Antibody Fv designs against the molecular chaperone Tir

Target, the molecular chaperone Tir: MSENFKKVKAFLQELEYTILQENSDEELFVVEKDDAGITNLIIDCEDPIVIIEGVLFDVKTKTTELFESLLKKNREIIHGAFVLDETGTKVFFRDTLQLENLDLNELEASLNSLELLLSEYATEIIEFSK

Starting Fv, with VH and VL each numbered sequentially: VH: EVQLQQSGPELVKPGASVKISCKASGYTFTKHKMNWMKQSPEKSLEWIGEIKPKTGATTDNQKFKAKATLTVDKSSSTAYMQLKSLTSEDSAVYYCARNGGQYWGQGTSVTVSS VL: DIVLTQSPASLAVSLGQRATISCRASESLLFLILSSIQWYQQKPGQPPKVLIYAIKYRASGVPARFSGSGSGTDFSLNIHPVEEDDIAMYFCQQYSLSSSTFGGGTKLEIK

The predicted pose of the binder on its target:
């Protein structure tokens, strides 16, 4: 288990995230924070970065209107963004941080951005999924 | 290491109640939810409900709401499930599992005899 | 209210071949910020053991011959090459903050 993986684990626990799965071979966590409405969130340590990633919804119909709306919302997201998968059929939240000298405040800011995104856009995310 | 140790097998009569225990060790009991599952003799799995040990709050499968009551004792790091008004349909193996099923207890067999 | 339909109920595969187990959700997991698919192996007399989290991520210690995939309503577990140790029941599970649902199970046997 790398020092960065151990550090990220300690930060997640400090931030009161529950570790659902810990894979030390892949240096990956699956995490949950029930009170924030977050589950199945991936924290993936891929030196030199950590990737924070959670699937938000499937793209039922690809439209210019949908993608334009997501790009506009990205201007209002402090950390991370709405992103598409390689096929353009899934939208997820994604952020990346440097592992070198990563501190609690940096990880917290990224996770709080997701918490805020969910609280601000939950209804709209549901509408997009239709 | 995370361990969930369940109470032993139960042989009970119809109409009785049983209380199954699940003692947790190797982790901070109040930082993880406890879930309960039923596995029928034909090996189908059903989620009964979950309890947050920190608050005692539960989320229940509506099918089991009248059947099962989930509680915890934080001082002993033990979760409990009480099954009431037992019938032969309640004969099954019951499991506790941490969170979404990352760690499972060994199971508790409940047999409701006529 | 998600129902998982798992198929086939029973599967016999020759050693070294590919086994594919399907899990179909009654509605899209479009609200995946709240749910995902997990896969379990259960050997006789044992509790279920998690193989795959979040559709495709192997649990620690799970061999690379196990893989998960899927999107929308259609998910699968792939075992290639099948080994004798793989004789077991397999379940898919949808897990969310509000509920959990299991597929009906698939018995894998060696032909």
């Amino acid at each position: 288990m790398s020092e960065n993986f151990k550090k990220v684990k300690a930060f997640l626990q400090e931030l009161e995230y529950t570790i659902l799965q810990e894979n030390s071979d892949e240096e990956l966590f699956v995490v949950e924070k029930d009170d924030a409405g977050i589950t199945n969130l991936i924290i993936d340590c891929e030196d030199p970065i950590v990737i924070i990633e959670g699937v938000l919804f499937d793209v039922k119909t690809k439209t210019t209107e949908l993608f334009e709306s997501l790009l506009k919302k990205n201007r209002e997201i402090i950390h991370g963004a709405f992103v598409l998968d390689e096929t353009g059929t899934k939208v997820f939240f994604r952020d990346t941080l440097q592992l070198e000298n990563l501190d609690l405040n940096e990880l917290e800011a990224s996770l709080n951005s997701l918490e805020l995104l969910l609280s601000e856009y939950a209804t709209e995310i549901i509408e997009f999924s239709k | 290491e995370v361990q969930l140790q369940q109470s032993g097998p139960e042989l009970v009569k119809p109409g009785a109640s049983v209380k199954i225990s699940c003692k947790a060790s190797g982790y901070t009991f109040t930082k993880h939810k406890m879930n309960w599952m039923k596995q029928s003799p034909e090996k189908s799995l059903e989620w009964i409900g979950e309890i947050k040990p920190k608050t005692g709050a539960t989320t229940d499968n509506q099918k089991f709401k009248a059947k099962a009551t989930l509680t915890v004792d934080k001082s002993s790091s033990t979760a409990y499930m009480q099954l009431k008004s037992l019938t032969s349909e309640d004969s099954a193996v019951y499991y506790c599992a941490r969170n979404g099923g990352q760690y499972w207890g060994q199971g508790t067999s409940v047999t409701v005899s006529s | 209210d998600i129902v998982l339909t798992q198929s086939p109920a029973s599967l016999a595969v020759s050693l070294g071949q590919r086994a594919t187990i399907s899990c179909r959700a009654s509605e899209s997991l479009l609200f995946l910020i709240l749910s995902s698919i997990q896969w379990y192996q259960q050997k006789p007399g044992q509790p279920p053991k998690v193989l795959i989290y979040a559709i495709k991520y192997r649990a620690s210690g799970v061999p690379a011959r196990f893989s998960g995939s899927g999107s929308g309503t259609d998910f699968s577990l792939n075992i290639h090459p099948v080994e004798e140790d793989d004789i077991a029941m397999y379940f898919c599970q949808q897990y969310s903050l509000s509920s959990s649902t299991f597929g009906g199970g698939t018995k894998l046997e060696i032909k």

All structures and binding effects here are inferred by computation, not observed in experiments.

1. With VL Leu30→Ile/VL Arg58→His, the binder is predicted to hold Tir about as firmly as the starting design, which remains the current lead. In CDR-L1, Ile30 keeps leucine's contact with Tir's Ser129 and trades Asp58 for Leu56 and Phe57, while VL Ile33 loses its backbone hydrogen bond to Tir's Val55. In CDR-L2, His58 bonds to Tir's Asn23 as arginine does, through the backbone.

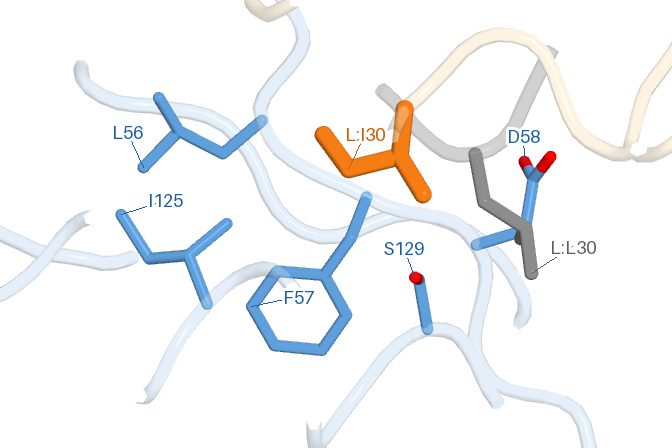
VL Leu30→Ile near Tir's Leu56, Phe57, Asp58 and Ser129, with the old side chain gray, the new one orange and the target's residues blue. Throughout, dashed lines are the polar contacts of just the one model drawn; only those that persist from model to model count as bonds in the text.

2. VH Lys31→Ser/VL Leu34→Ile is expected to leave the complex about as stable as before, so the current lead stays. VH position 31, in CDR-H1, bonds to Tir's Thr18 through its backbone, which serine does too. In CDR-L1, Leu34 rests against Tir's Gly37, whereas isoleucine only grazes Thr39 and Asn40. Neither original side chain seems to contribute much here.

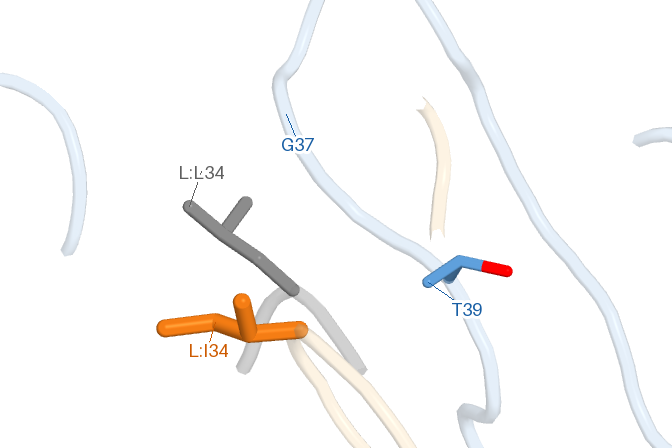
VL Leu34→Ile beside Tir's Gly37 and Thr39.

3. If the replacements VH Arg98→Tyr/VL Ser36→Arg are made, binding is likely to be far poorer, and neither is kept. No reliable docked structure emerges, so there are no new contacts to inspect. In the current lead, CDR-H3's Arg98 hardly reaches Tir's Ile19, while CDR-L1's small Ser36 sits against Tir's Asn40. Arginine may be too bulky there, or losing Arg98 may unsettle CDR-H3.

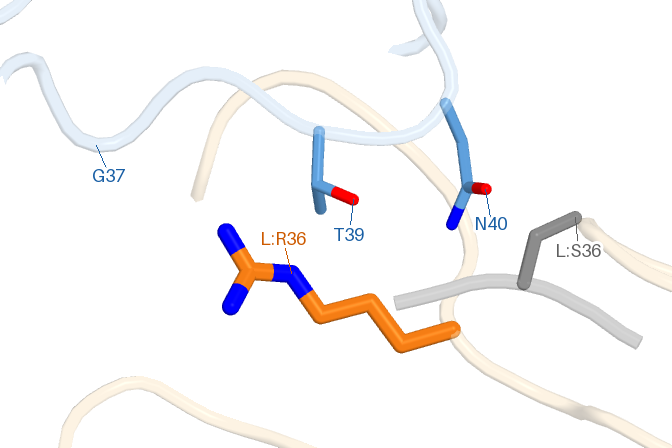
VL Ser36→Arg with Tir's Gly37, Thr39 and Asn40.

4. If VL Leu30→Val is introduced, the predicted verdict is little change, and the current lead stands. The shorter side chain leaves Tir's Asp58 and Ser129 for Phe57. Its VL neighbors Phe31, Ile33 and Leu34 pick up Tir's Lys130, Ile125 and Ile38, respectively, but Ile33's backbone bond to Val55 goes again. These shifts may cancel, and position 30 appears to accept any of the branched aliphatic residues.

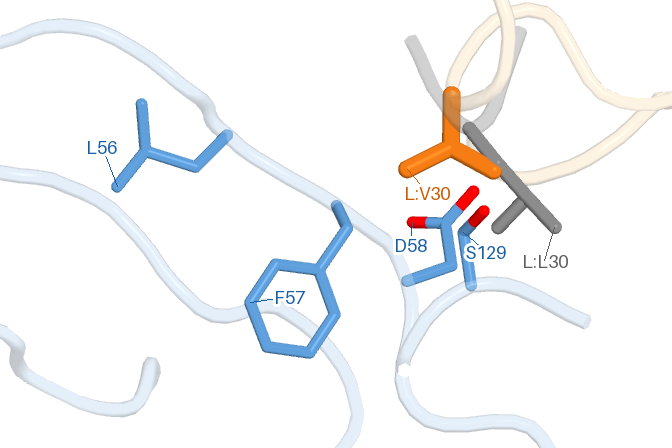
VL Leu30→Val near Tir's Leu56, Phe57, Asp58 and Ser129.

5. Bearing VL Tyr53→Val, the binder is predicted to bind Tir more strongly, and it becomes the current lead. This framework position, just before CDR-L2, lies against Tir's strand residues Gln21 and Val30 with either side chain. Elsewhere, VL Ile33 loses contact with Tir's Leu56. The contacts don't explain the gain.

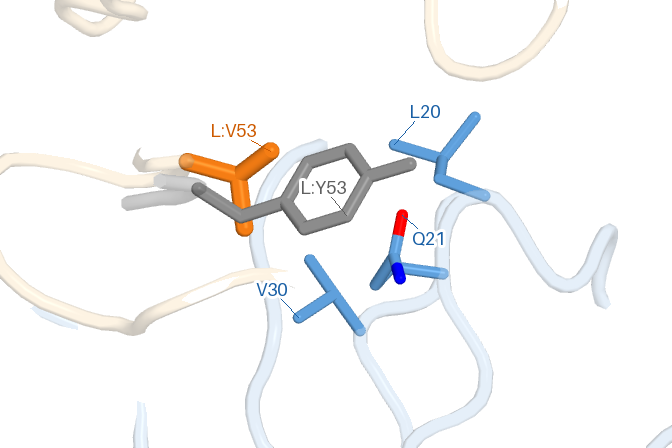
VL Tyr53→Val facing Tir's Leu20, Gln21 and Val30.

6. With VL Arg58→Ser/VL Tyr95→Asp, the binder is modelled as holding Tir much less firmly, and both replacements are dropped. Ser58 preserves the backbone bond to Tir's Asn23. In CDR-L3, Tyr95 hydrogen-bonds to Tir's Glu32, but aspartate loses that bond and just brushes Asn40. Exchanging a large ring for a short, negative side chain near a glutamate is the likelier cause, though it isn't tested alone.

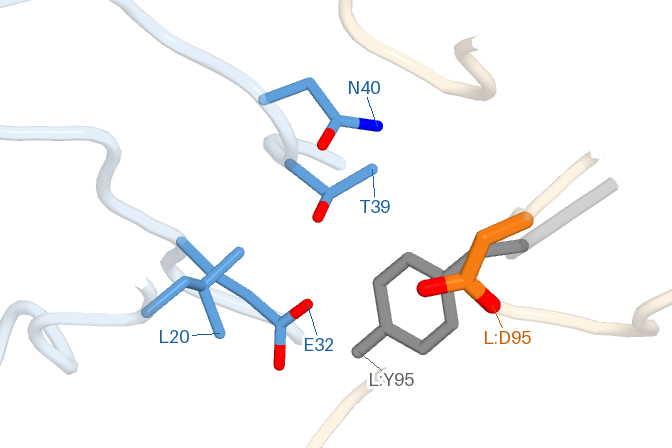
VL Tyr95→Asp among Tir's Leu20, Glu32, Thr39 and Asn40.

7. VH Asn99→Arg/VL Leu34→Lys is expected to strengthen the complex, and both replacements enter the current lead. In CDR-H3, Arg99 keeps asparagine's contact with Tir's Leu20 and adds a salt bridge to Glu32, which loses its bond to VL Tyr95. VH His32 and Gly100 gain hydrogen bonds to Tir's Ile19 and Gln21, respectively, and VH Glu50 no longer lies close to the like-charged Asp34 of Tir. VL Leu34 has no steady contact by this point, and lysine only skims Tir's Gly37 and Thr39. Arginine, which can both pack and pair charges, therefore looks like the main contributor, though the replacements aren't separated.

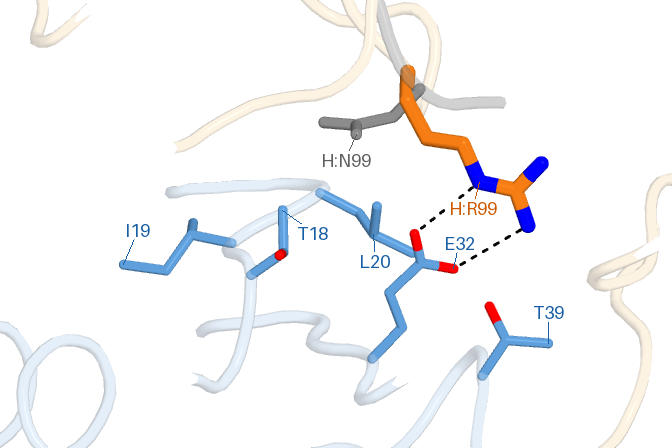
VH Asn99→Arg with Tir's Ile19, Leu20, Glu32 and Thr39.

8. If VH Gln102→Glu/VL Leu32→Phe is made, binding is likely to be much poorer, so the current lead stays. CDR-H3's Gln102 lies on Tir's Gln21 and hydrogen-bonds to the backbone of Glu22. Glutamate, which lacks the amide donor and brings negative charge to an acidic stretch, scarcely meets Gln21. In CDR-L1, Leu32 makes a backbone bond with Tir's Leu56 and contacts the helix residues Leu118 and Ile125. Phenylalanine keeps Leu118 and adds Val55 but gives up the rest. Either replacement could be responsible, and new bonds elsewhere, including VH Lys52 to Tir's Asp35, don't compensate.

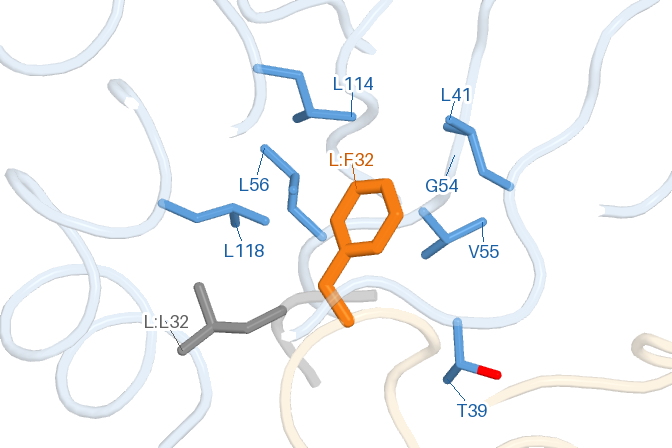
VL Leu32→Phe near Tir's Val55, Leu56, Leu114 and Leu118.

9. If VL Val53→Tyr/VL Tyr95→Phe is introduced, the predicted verdict is improvement, and this becomes the current lead. Val53 by now contacts only Tir's Gln21, whereas the restored tyrosine also covers Leu28 and Val30 and hydrogen-bonds to Asn23. Phe95 keeps a ring on Tir's Leu20 while giving up tyrosine's bond to Asn40. VL Gln38 and Ser60 gain hydrogen bonds to Tir's Gln21 and Asp25, respectively. Since valine is favored in round 5, the preference at position 53 may depend on its surroundings, or Phe95 may supply the gain.

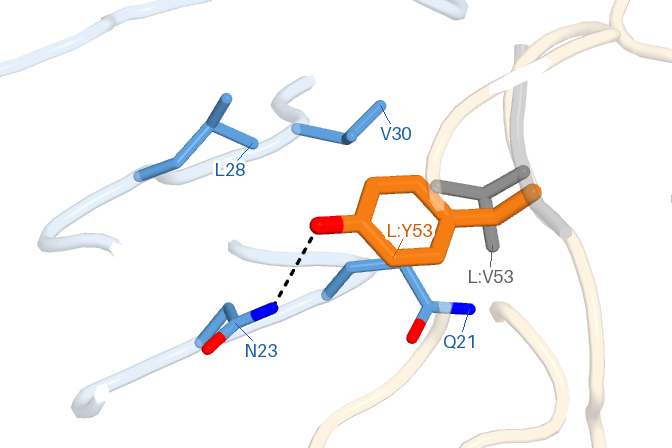
VL Val53→Tyr against Tir's Gln21, Asn23, Leu28 and Val30.

10. Bearing VL Ile33→Pro/VL Tyr57→Pro, the binder is predicted to bind far more weakly, and the current lead is retained. Ile33 makes backbone hydrogen bonds with Tir's Thr39 and Val55 and nestles among Leu41, Gly54, Leu56 and Leu114. CDR-L2's Tyr57 covers Tir's Leu28 and Ile42. Neither proline keeps a stable contact, and VL Phe31 and Leu32 lose packing too. Proline has no backbone NH and restricts loop shape, so it probably suits the strand-like pairing at position 33 especially badly.

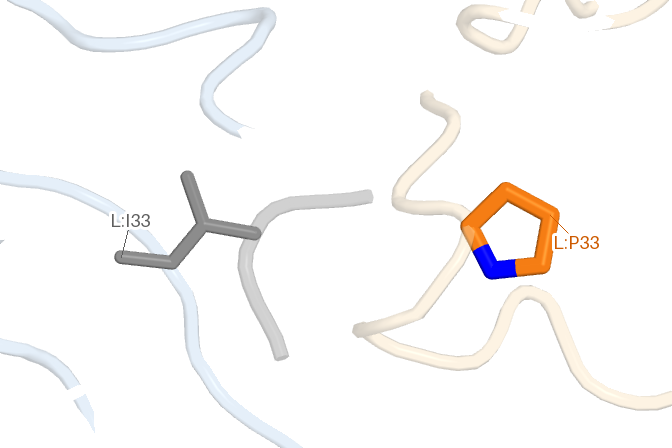
VL Ile33→Pro, with the old binder laid onto the new pose and no Tir residue near enough to be drawn.

11. With VH Arg99→His/VL Ser60→Glu, the binder is expected to hold Tir less firmly, and neither replacement is kept. His99 still touches Tir's Leu20, but the salt bridge to Glu32 becomes an ordinary hydrogen bond. In CDR-L2, Ser60 bonds to Tir's Asn23 and Asp25. Glutamate bonds to the backbone of Ser24 instead and puts its negative charge beside Asp25. VL Ser35 and Ser36 also lose their bonds to Tir's Asn40. Both replacements plausibly worsen the charge match.

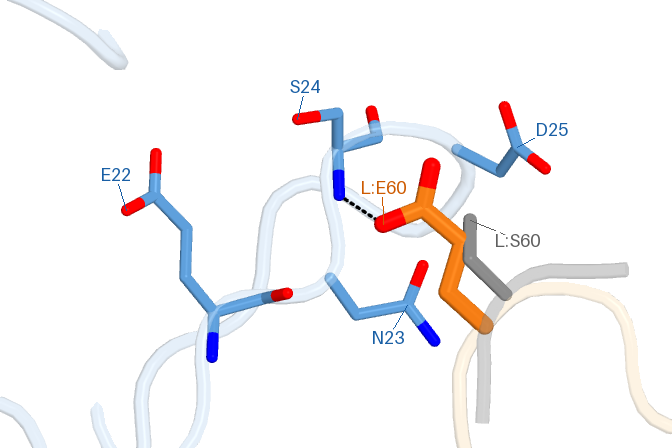
VL Ser60→Glu beside Tir's Glu22, Asn23, Ser24 and Asp25.

12. VL Phe31→Gly/VL Lys34→Phe is expected to weaken the complex, so the current lead stands. Phe31 spans Tir's Phe57 and the helix residues Ile125, Ile126 and Ser129, while glycine only just reaches Ser129. Phe34 goes much further than lysine, contacting Tir's Ile38, Thr39, Gly54, Leu56, Leu114 and Leu118. However, VL Leu32 loses its backbone bond to Leu56 and its packing on the helix. CDR-L1 seems to rearrange, with the new ring taking space its neighbors otherwise fill.

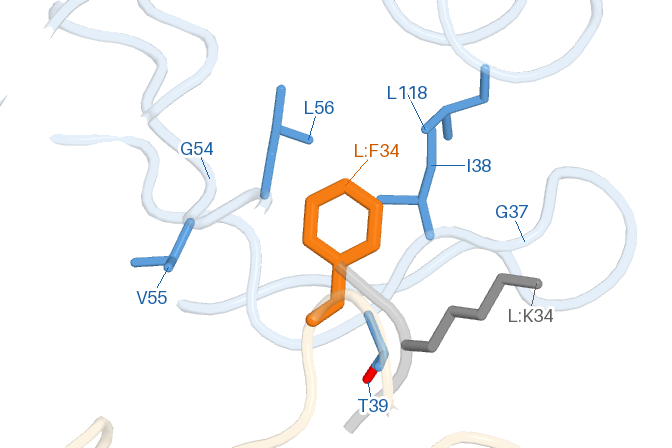
VL Lys34→Phe among Tir's Ile38, Thr39, Gly54, Leu56 and Leu118.

13. If VL Leu32→Met/VL Arg58→Tyr is made, binding is likely to be poorer, and the pair is set aside. Methionine keeps leucine's contacts with Tir's Leu56, Leu118 and Ile125 and adds Ala122. Tyr58 keeps the backbone bond to Tir's Asn23. VL Phe31 does slip off Tir's Phe57, but the contacts offer no clear explanation.

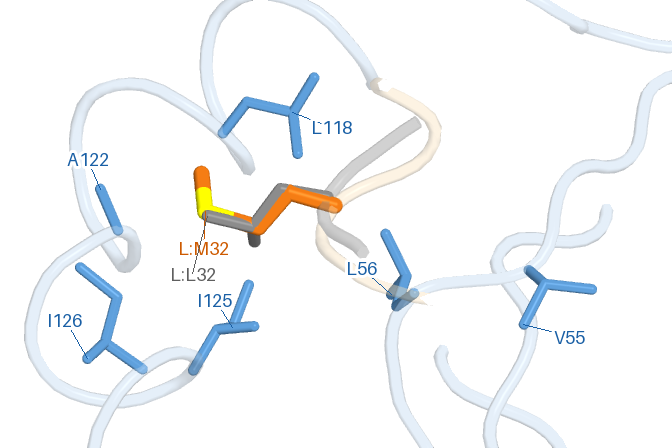
VL Leu32→Met near Tir's Leu56, Leu118, Ala122 and Ile125.

14. If VL Leu97→Ala is introduced, the predicted verdict is impairment, so leucine stays. This CDR-L3 side chain lies across Tir's Asp34, Gly37 and Thr39, and alanine makes no lasting contact. VL Phe31 also comes away from Tir's Phe57, Ile126 and Ser129. As a lone replacement, this shows that Leu97 matters in the model, perhaps by steadying the whole VL as well as by packing locally.

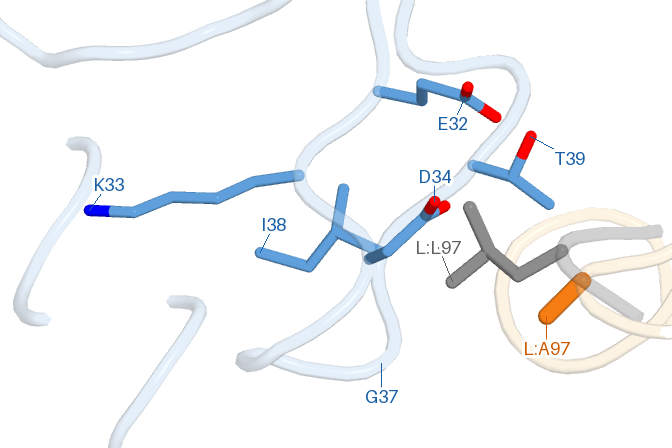
VL Leu97→Ala with Tir's Glu32, Asp34, Gly37 and Thr39.

15. Bearing VH Arg99→Tyr/VH Gln102→Glu, the binder is predicted to bind far more weakly, and the current lead is unchanged. No trustworthy pose is found. Tyrosine cannot reproduce Arg99's salt bridge to Tir's Glu32, and glutamate cannot donate Gln102's bond to the Glu22 backbone. CDR-H3 also becomes more negative opposite an acidic surface. Glu102 features in round 8 as well, which makes it suspect, but it is never tested alone.

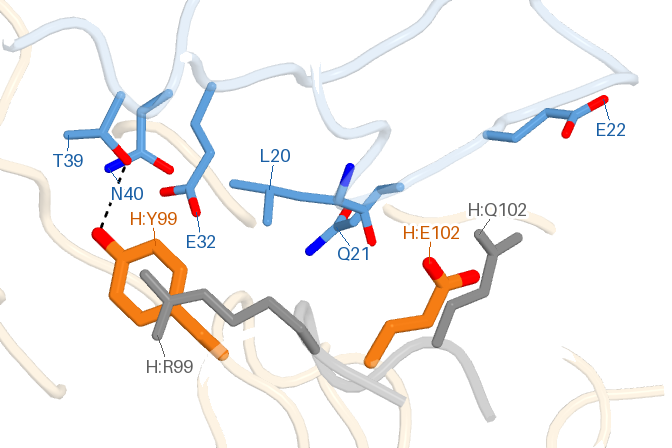
VH Arg99→Tyr/VH Gln102→Glu with Tir's Leu20, Gln21, Glu22 and Glu32.

The best design overall comes from round 9 and carries VH Asn99→Arg/VL Leu34→Lys/VL Tyr95→Phe, with VL position 53 back at tyrosine. It is predicted to bind far better than the start, and its interface is modelled with confidence.

Final sequence: VH: EVQLQQSGPELVKPGASVKISCKASGYTFTKHKMNWMKQSPEKSLEWIGEIKPKTGATTDNQKFKAKATLTVDKSSSTAYMQLKSLTSEDSAVYYCARRGGQYWGQGTSVTVSS VL: DIVLTQSPASLAVSLGQRATISCRASESLLFLIKSSIQWYQQKPGQPPKVLIYAIKYRASGVPARFSGSGSGTDFSLNIHPVEEDDIAMYFCQQFSLSSSTFGGGTKLEIK

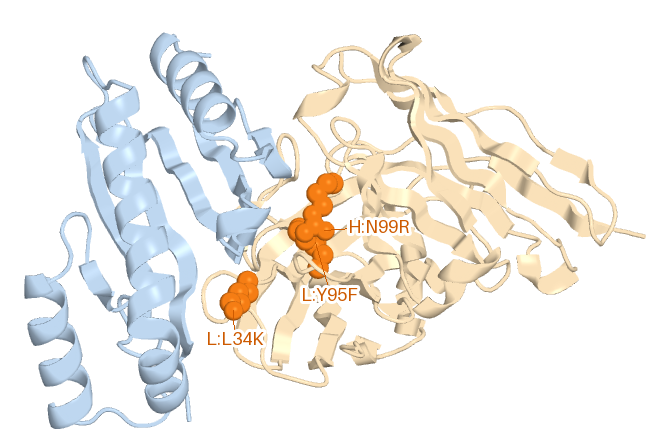
The whole final complex, with Tir pale blue, the binder pale orange and the side chains that differ from the start as orange spheres.

So what does Tir want? The predictions favor positive charge opposite its Glu32 and Asp34, supplied by VH Arg99, Lys33 and Lys52. They also favor a hydrophobic CDR-L1, with VL Phe31, Leu32 and Ile33 between Tir's Gly54–Phe57 strand and its Leu114–Ser129 helical face, and with the backbone at VL 32 and 33 free to hydrogen-bond. The best model has an aromatic ring at VL 95 on Tir's Leu20, a full-sized leucine at VL 97, and tyrosines at VL 53 and 57 around Tir's Leu28, although valine at 53 is favored in an earlier setting. Neutral polar side chains suit VH 102 and VL 60, and a small one suits VL 36. VL 30 and VH 31 look tolerant of the replacements tried.

The predictions disfavor trimming VL Leu97. From paired replacements, and so less certainly, they also argue against acids at VH 102, VL 60 or VL 95, prolines at VL 33 and 57, bulk at VL 36, and giving up VL Phe31, VL Leu32 or VH Arg99.